Interviewer: The target is a thioesterase family protein from Piscirickettsia salmonis.

Target sequence: MTSRPIEKISYDGEFFSSKEMKLRFADFNAGAHFSNDAVLTLITDAHSDYLISKGLSLDNVNGSSIIFTAVTVNFLKEIAFAQLSSNTSLIMKIGLYQVEKTRLYFYHENINTEGQACHKALLEVAFMDNKIGKVVPTDSFVALYQ

Starting minibinder: MADVEIEPTVVERTPNRTVFDIVNLDTGRRFELDIRRDDDGDWNVRFDAVDNPALGLRVKLPGFKFTEDEALALARAGMAMLR

Structure prediction before any mutation:
Amino acid sequence: MTSRPIEKISYDGEFFSSKEMKLRFADFNAGAHFSNDAVLTLITDAHSDYLISKGLSLDNVNGSSIIFTAVTVNFLKEIAFAQLSSNTSLIMKIGLYQVEKTRLYFYHENINTEGQACHKALLEVAFMDNKIGKVVPTDSFVALYQ
Amino acid sequence: MADVEIEPTVVERTPNRTVFDIVNLDTGRRFELDIRRDDDGDWNVRFDAVDNPALGLRVKLPGFKFTEDEALALARAGMAMLR
């Protein structure tokens, strides 16, 4: 069971978000490479930025909160910090990968300035009604990601 | 702001596999962190909640390995992100 390789992620669908994500010094380790754990923060920030652009937030999507329940990441290419510039950026693309009754799956892809994919990720989310405190069906949230 | 406080315990350490049992000291929740080389020679990191193995983080690395400190940092970030 634990010996099976983690699957390679592929996605050939459309992207509902494609946004420059500026990286900060804190995103890099002492060896001047992007910290591997910072990819999770970047995914969260990109999703949050998309919701903010729609007048929403992670804790208020029409009265519900987004709960991130699982994430799979394929690391493809390291990102080196450029010491001549204080601004290093990636393009984060997000697409709707799969819709289930109580889960949405998002494909995230980070692309460097040379057009190369550095990370591919599948993000599994649920929506929890803030008043009831229970996971609700995804039906009413799908249109947000078109 | 505080990093998630954890207590890791090594369960296995061989050249191709390291496994930690991890307790989130803030919540008492238990996780397993499994760092292993797969059959293709790629390193896989699996970080899953013991009480809900569907909740977790899976990372595939081509041909190189996280240090244990890097894997633990990844686990802390997973705890902060996932619920």

Designer: All structures and binding outcomes here are computed by a model, not measured.

Interviewer: Should I expect V59A in the binder to leave binding intact, or change it?

Designer: Change it, for the better, by prediction. This strand position still meets target F75 as alanine, and binder L61 now reaches that ring too. A smaller side chain may let the surfaces settle together. This design becomes the incumbent.

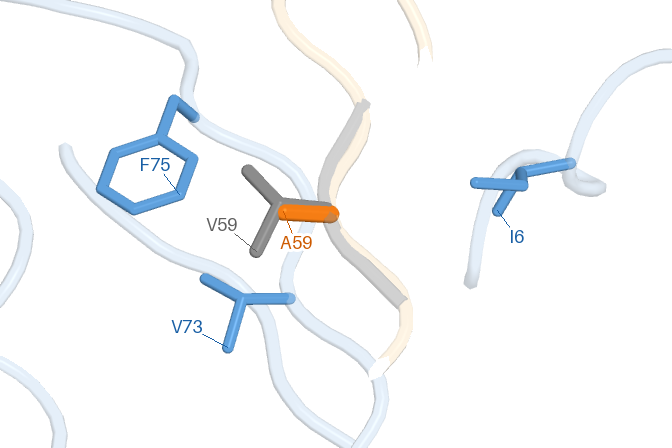
V59A near target I6, V73 and F75, with the old side chain gray, the new orange and target residues blue. Throughout, dashed lines are the polar contacts of just the one model drawn; only those that persist from model to model count as bonds in the text.

Interviewer: Should L55I+L82A be considered a gain-of-binding variant?

Designer: No, it loses predicted binding heavily. I55 leans more on target T69, but alanine gives up nearly all of L82's contact with target F68 through V71. Binder M81 also leaves target I43, and binder R83 loses its backbone hydrogen bond to target F68. I suspect the shortened leucine, though neither substitution is isolated.

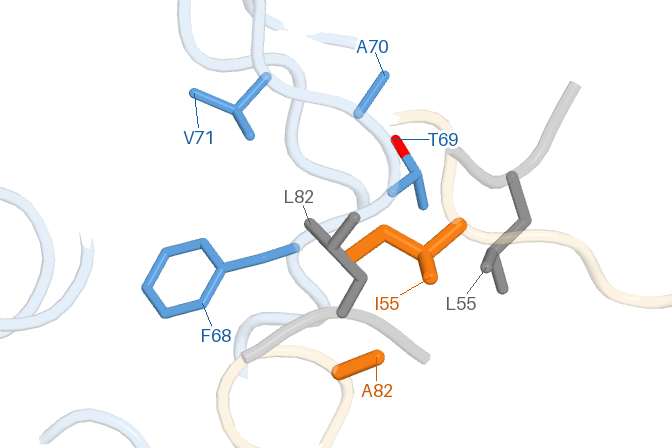
L55I+L82A with target F68, T69, A70 and V71.

Interviewer: Tighter or looser binding after D38I?

Designer: Neither, really, in the model. This strand residue leaves target P5, and binder N44 and K60 lose hydrogen bonds to the backbone of target I6. New contacts, such as binder L61 with target N36, may compensate. The incumbent stays.

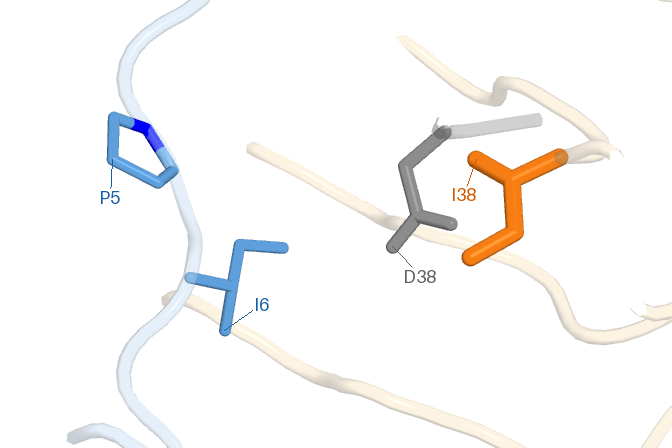
D38I beside target P5 and I6.

Interviewer: Is G56K expected to increase affinity?

Designer: Yes, an increase is expected, and it joins V59A in the incumbent. Both residues make the same backbone hydrogen bonds to target T69 and V71, so contacts don't explain the gain. Lysine, less flexible in its backbone than glycine, may steady the binder strand that pairs with the target's.

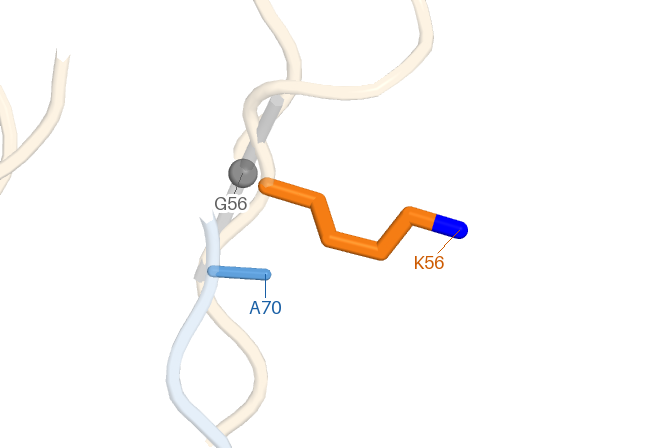
G56K next to target A70.

Interviewer: Statement: K60N would impair recognition of the target. True?

Designer: Not true; predicted recognition stays steady. Asparagine loses the contact with target K8 and the hydrogen bond to target I6, but keeps the backbone pairing with target V73 and F75, which may matter more. The incumbent keeps lysine.

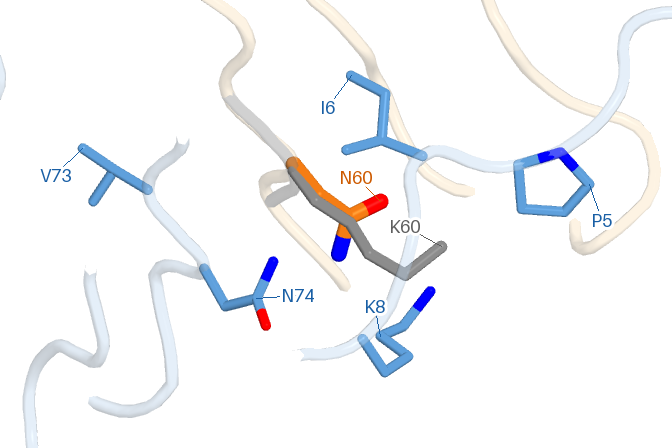
K60N among target P5, I6, K8, V73 and N74.

Interviewer: Is binding gained or reduced with N44Y?

Designer: Sharply reduced, the model predicts. N44, on a binder strand, rests against target I6 and hydrogen-bonds to its backbone. With tyrosine, the model cannot place the binder reliably. The ring may be too bulky, but that is a guess.

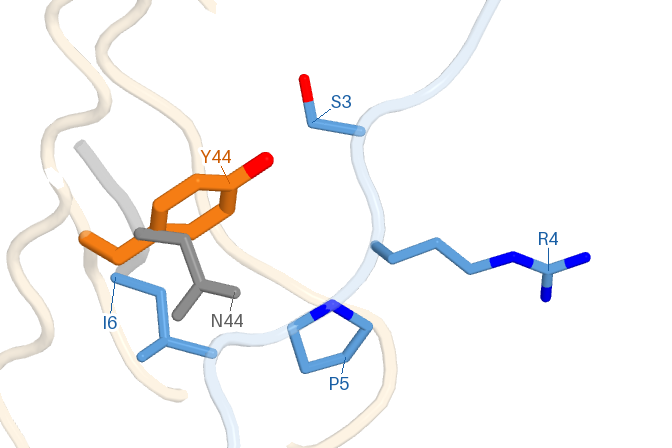
N44Y alongside target S3, R4, P5 and I6.

Interviewer: Should I expect F64R+L74F to preserve binding, or change it?

Designer: Preserve it, by prediction. In a binder loop, R64 turns a contact with target E78 into a salt bridge. On the helix, F74 keeps target D37 and L40 and adds F75, while binder L57 slips off target V71. These changes may offset each other; neither substitution is retained.

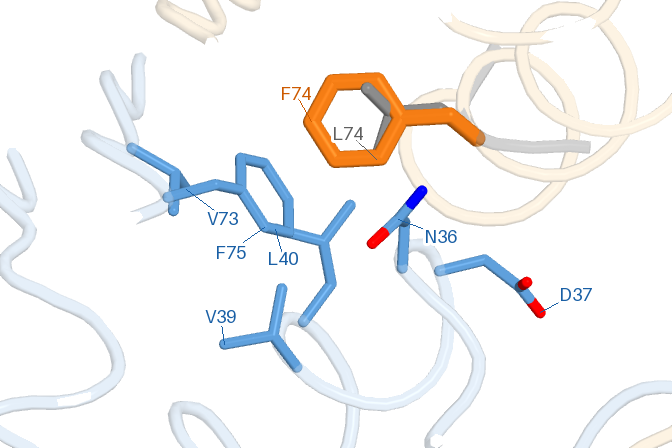
L74F with target N36, D37, V39, L40, V73 and F75.

Interviewer: Does L57F count as a gain-of-binding variant?

Designer: No, a large loss is predicted. Leucine sits on the pairing strand against target L40 and V71. Phenylalanine keeps both and adds V73, so lost contacts aren't the explanation. Perhaps the rigid ring fits this hydrophobic spot poorly.

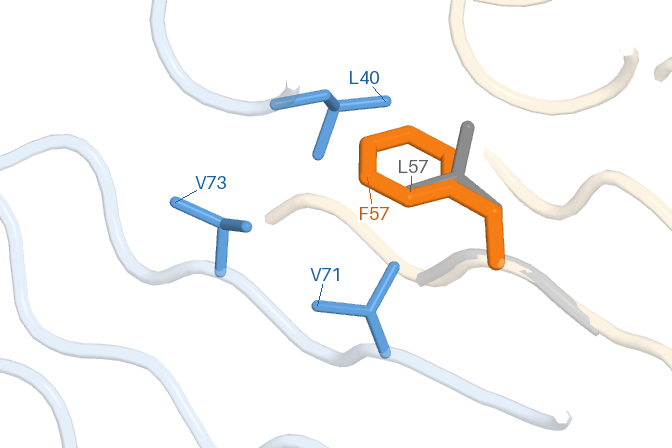
L57F facing target L40, V71 and V73.

Interviewer: Tighter or looser after M1S+K60W?

Designer: Tighter, by prediction, and both enter the incumbent. S1 grazes target D37, where methionine had no stable contact. W60 gives up lysine's hydrogen bond to target I6 but keeps the backbone pairing, lies against I6 and K8, and adds target N74. Binder F64 also gains target F75 and L76. The broad indole plausibly helps, though I cannot separate the substitutions.

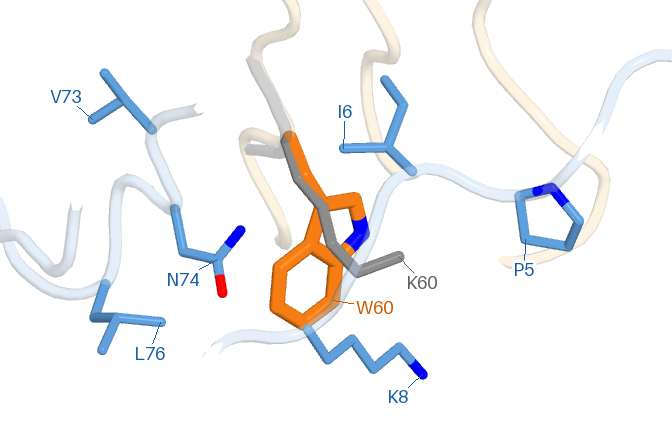
K60W amid target P5, I6, K8, V73, N74 and L76.

Interviewer: Is L55R+E70D expected to raise affinity?

Designer: No; no change is expected. In its loop, R55 makes fuller contact with target T69 but brings positive charge near target R103, possibly cancelling the benefit. Helix position 70 only brushes the target, before or after. The incumbent stands.

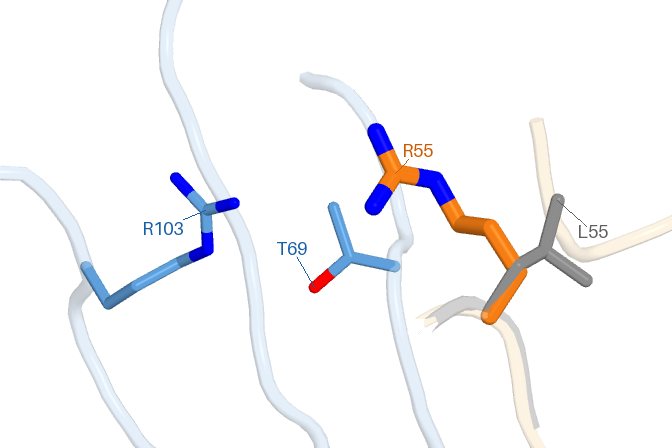
L55R near target T69 and R103.

Interviewer: Statement: R46E+L82M would impair recognition. True?

Designer: Not true; modelled recognition holds steady. Yet E46 loses arginine's hydrogen bonds to target S3 and R4, M82 retains only target T69, and binder R83 loses its backbone bond to target F68. Binder L55 gains target T69, but that hardly explains the tolerance. Neither substitution is kept.

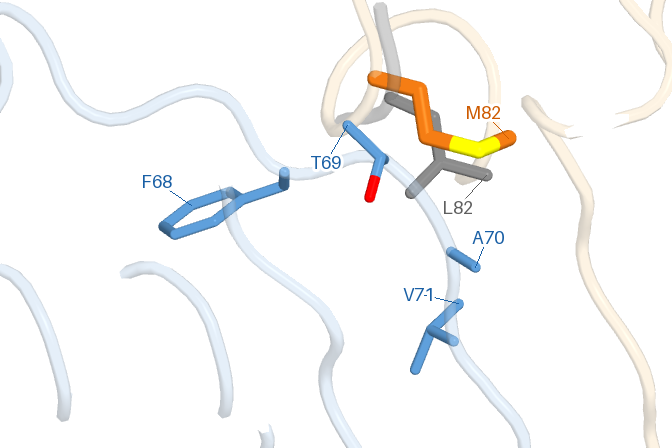
L82M beside target F68, T69, A70 and V71.

Interviewer: Is binding gained or reduced with S1T+A77G?

Designer: Neither; the prediction is essentially unchanged. T1 sits more firmly against target D37, while G77, lacking alanine's methyl, leaves D37 and only skims target L40. The terminus may make up for the helix's loss. The incumbent remains.

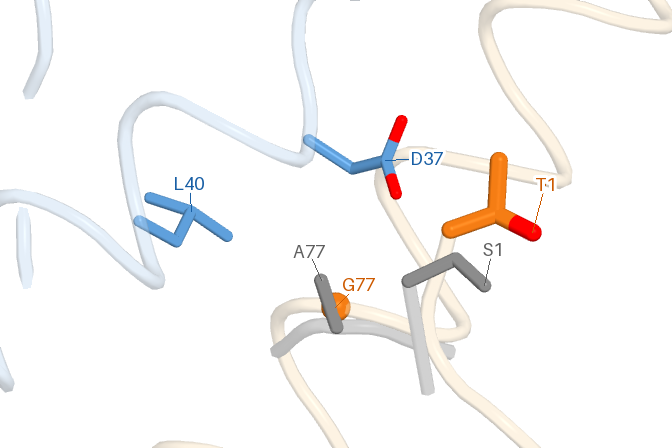
S1T+A77G with target D37 and L40.

Interviewer: Should I expect A73S to leave binding intact, or alter it?

Designer: Leave it intact, the model says. Both small side chains touch target D37 from the binder helix, and a hydroxyl seems acceptable beside that acid. Alanine stays.

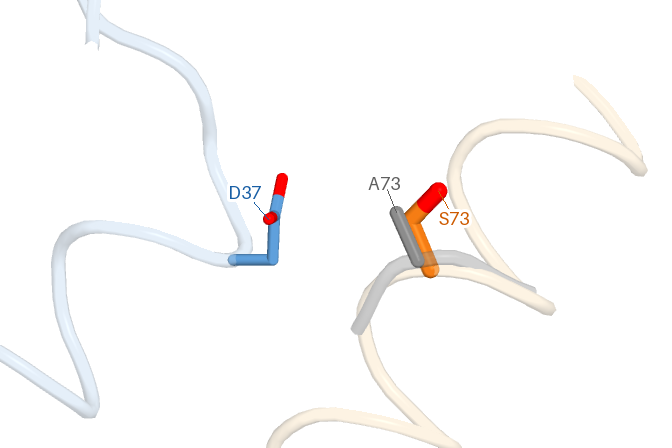
A73S next to target D37.

Interviewer: Should F64R alone be considered a gain-of-binding variant?

Designer: No, predicted binding is neutral. Phenylalanine now spans target F75 through E78, and arginine exchanges that spread for a salt bridge to E78. It looks like an even trade, so the incumbent keeps F64.

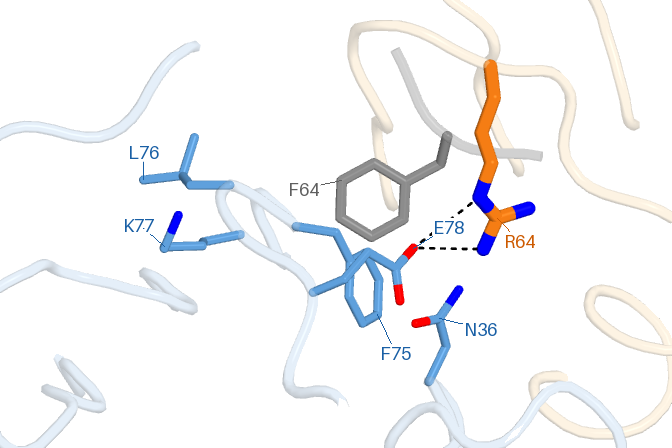
F64R with target N36, F75, L76, K77 and E78.

Interviewer: Tighter or looser with A59L?

Designer: Looser, by prediction. Leucine adds target V73 to the F75 contact, but binder L74 loses target L40 and binder L82 loses target V71. With alanine beating both valine and leucine, I infer that bulk here props the surfaces apart.

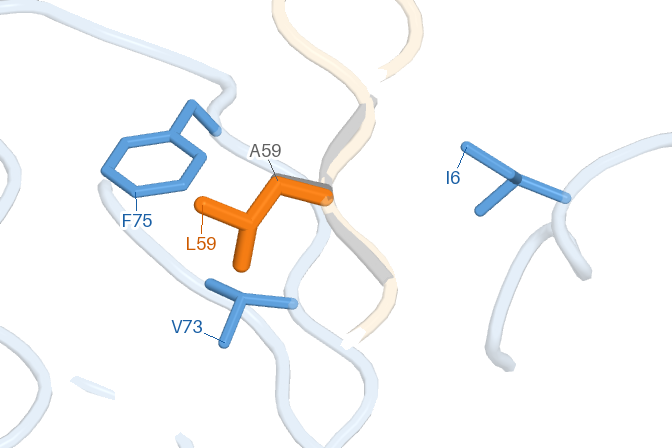
A59L near target I6, V73 and F75.

Interviewer: Is L57M expected to increase affinity?

Designer: No; about the same affinity is expected. Methionine holds target V71 but releases L40. Its flexible chain may adapt where phenylalanine's ring could not. Leucine stays.

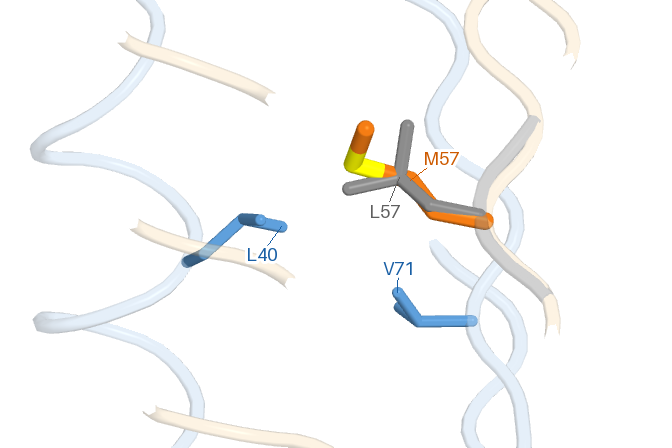
L57M facing target L40 and V71.

Interviewer: Statement: R46Q+R83F would impair recognition. True?

Designer: True, predicted recognition is severely impaired. Q46 loses the hydrogen bonds to target S3 and R4. At the binder's tail, F83 loses both target I67 and the backbone bond to F68, while binder F64 leaves target L76 and K77. The earlier tolerance of R46E makes me suspect R83F, but that is unproven.

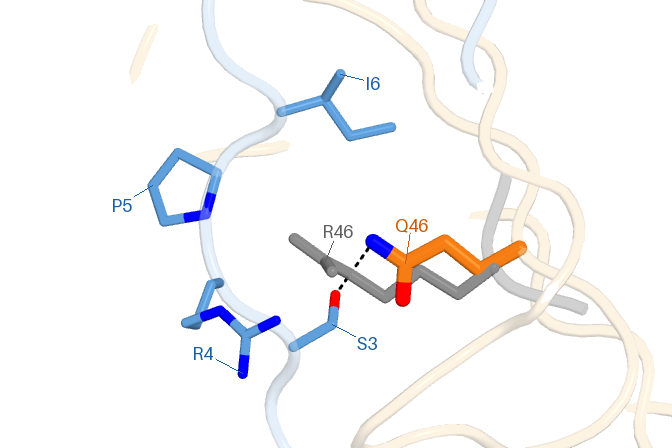
R46Q alongside target S3, R4, P5 and I6.

Interviewer: Which design comes out best overall?

Designer: The incumbent, M1S+G56K+V59A+K60W. Its predicted binding is far better than the start's, with a confidently modelled interface.

Final sequence: SADVEIEPTVVERTPNRTVFDIVNLDTGRRFELDIRRDDDGDWNVRFDAVDNPALKLRAWLPGFKFTEDEALALARAGMAMLR

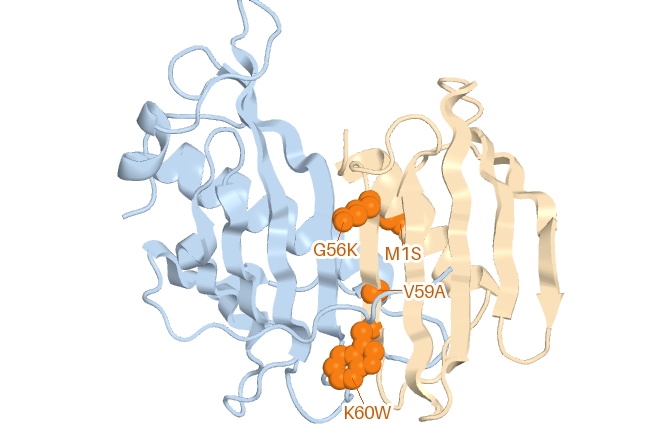
The final complex, target pale blue and binder pale orange, with side chains that differ from the start as orange spheres.

Interviewer: What does this target want from a binder?

Designer: The predictions favor a strand, binder positions 56 to 60, pairing backbone to backbone with target T69 through F75. Along it, they prefer lysine to glycine at 56, leucine or methionine at 57, and little bulk at 59. R58 lies against target I6 and T72, and tryptophan suits 60, with the caveat that it arrived alongside M1S.

Around that strand, the best design covers target L40, F68 and V71 with hydrophobic binder residues L74, M81 and L82. Binder N44 and R46 meet the target's N-terminal loop, and position 64 accepts either phenylalanine or arginine near target E78.

The predictions argue against phenylalanine at 57, leucine at 59 and tyrosine at 44. They also suggest caution with L82A and R83F, although each appears only in a pair. Extra contact alone is no guarantee of better predicted binding; the side chain apparently has to fit the space.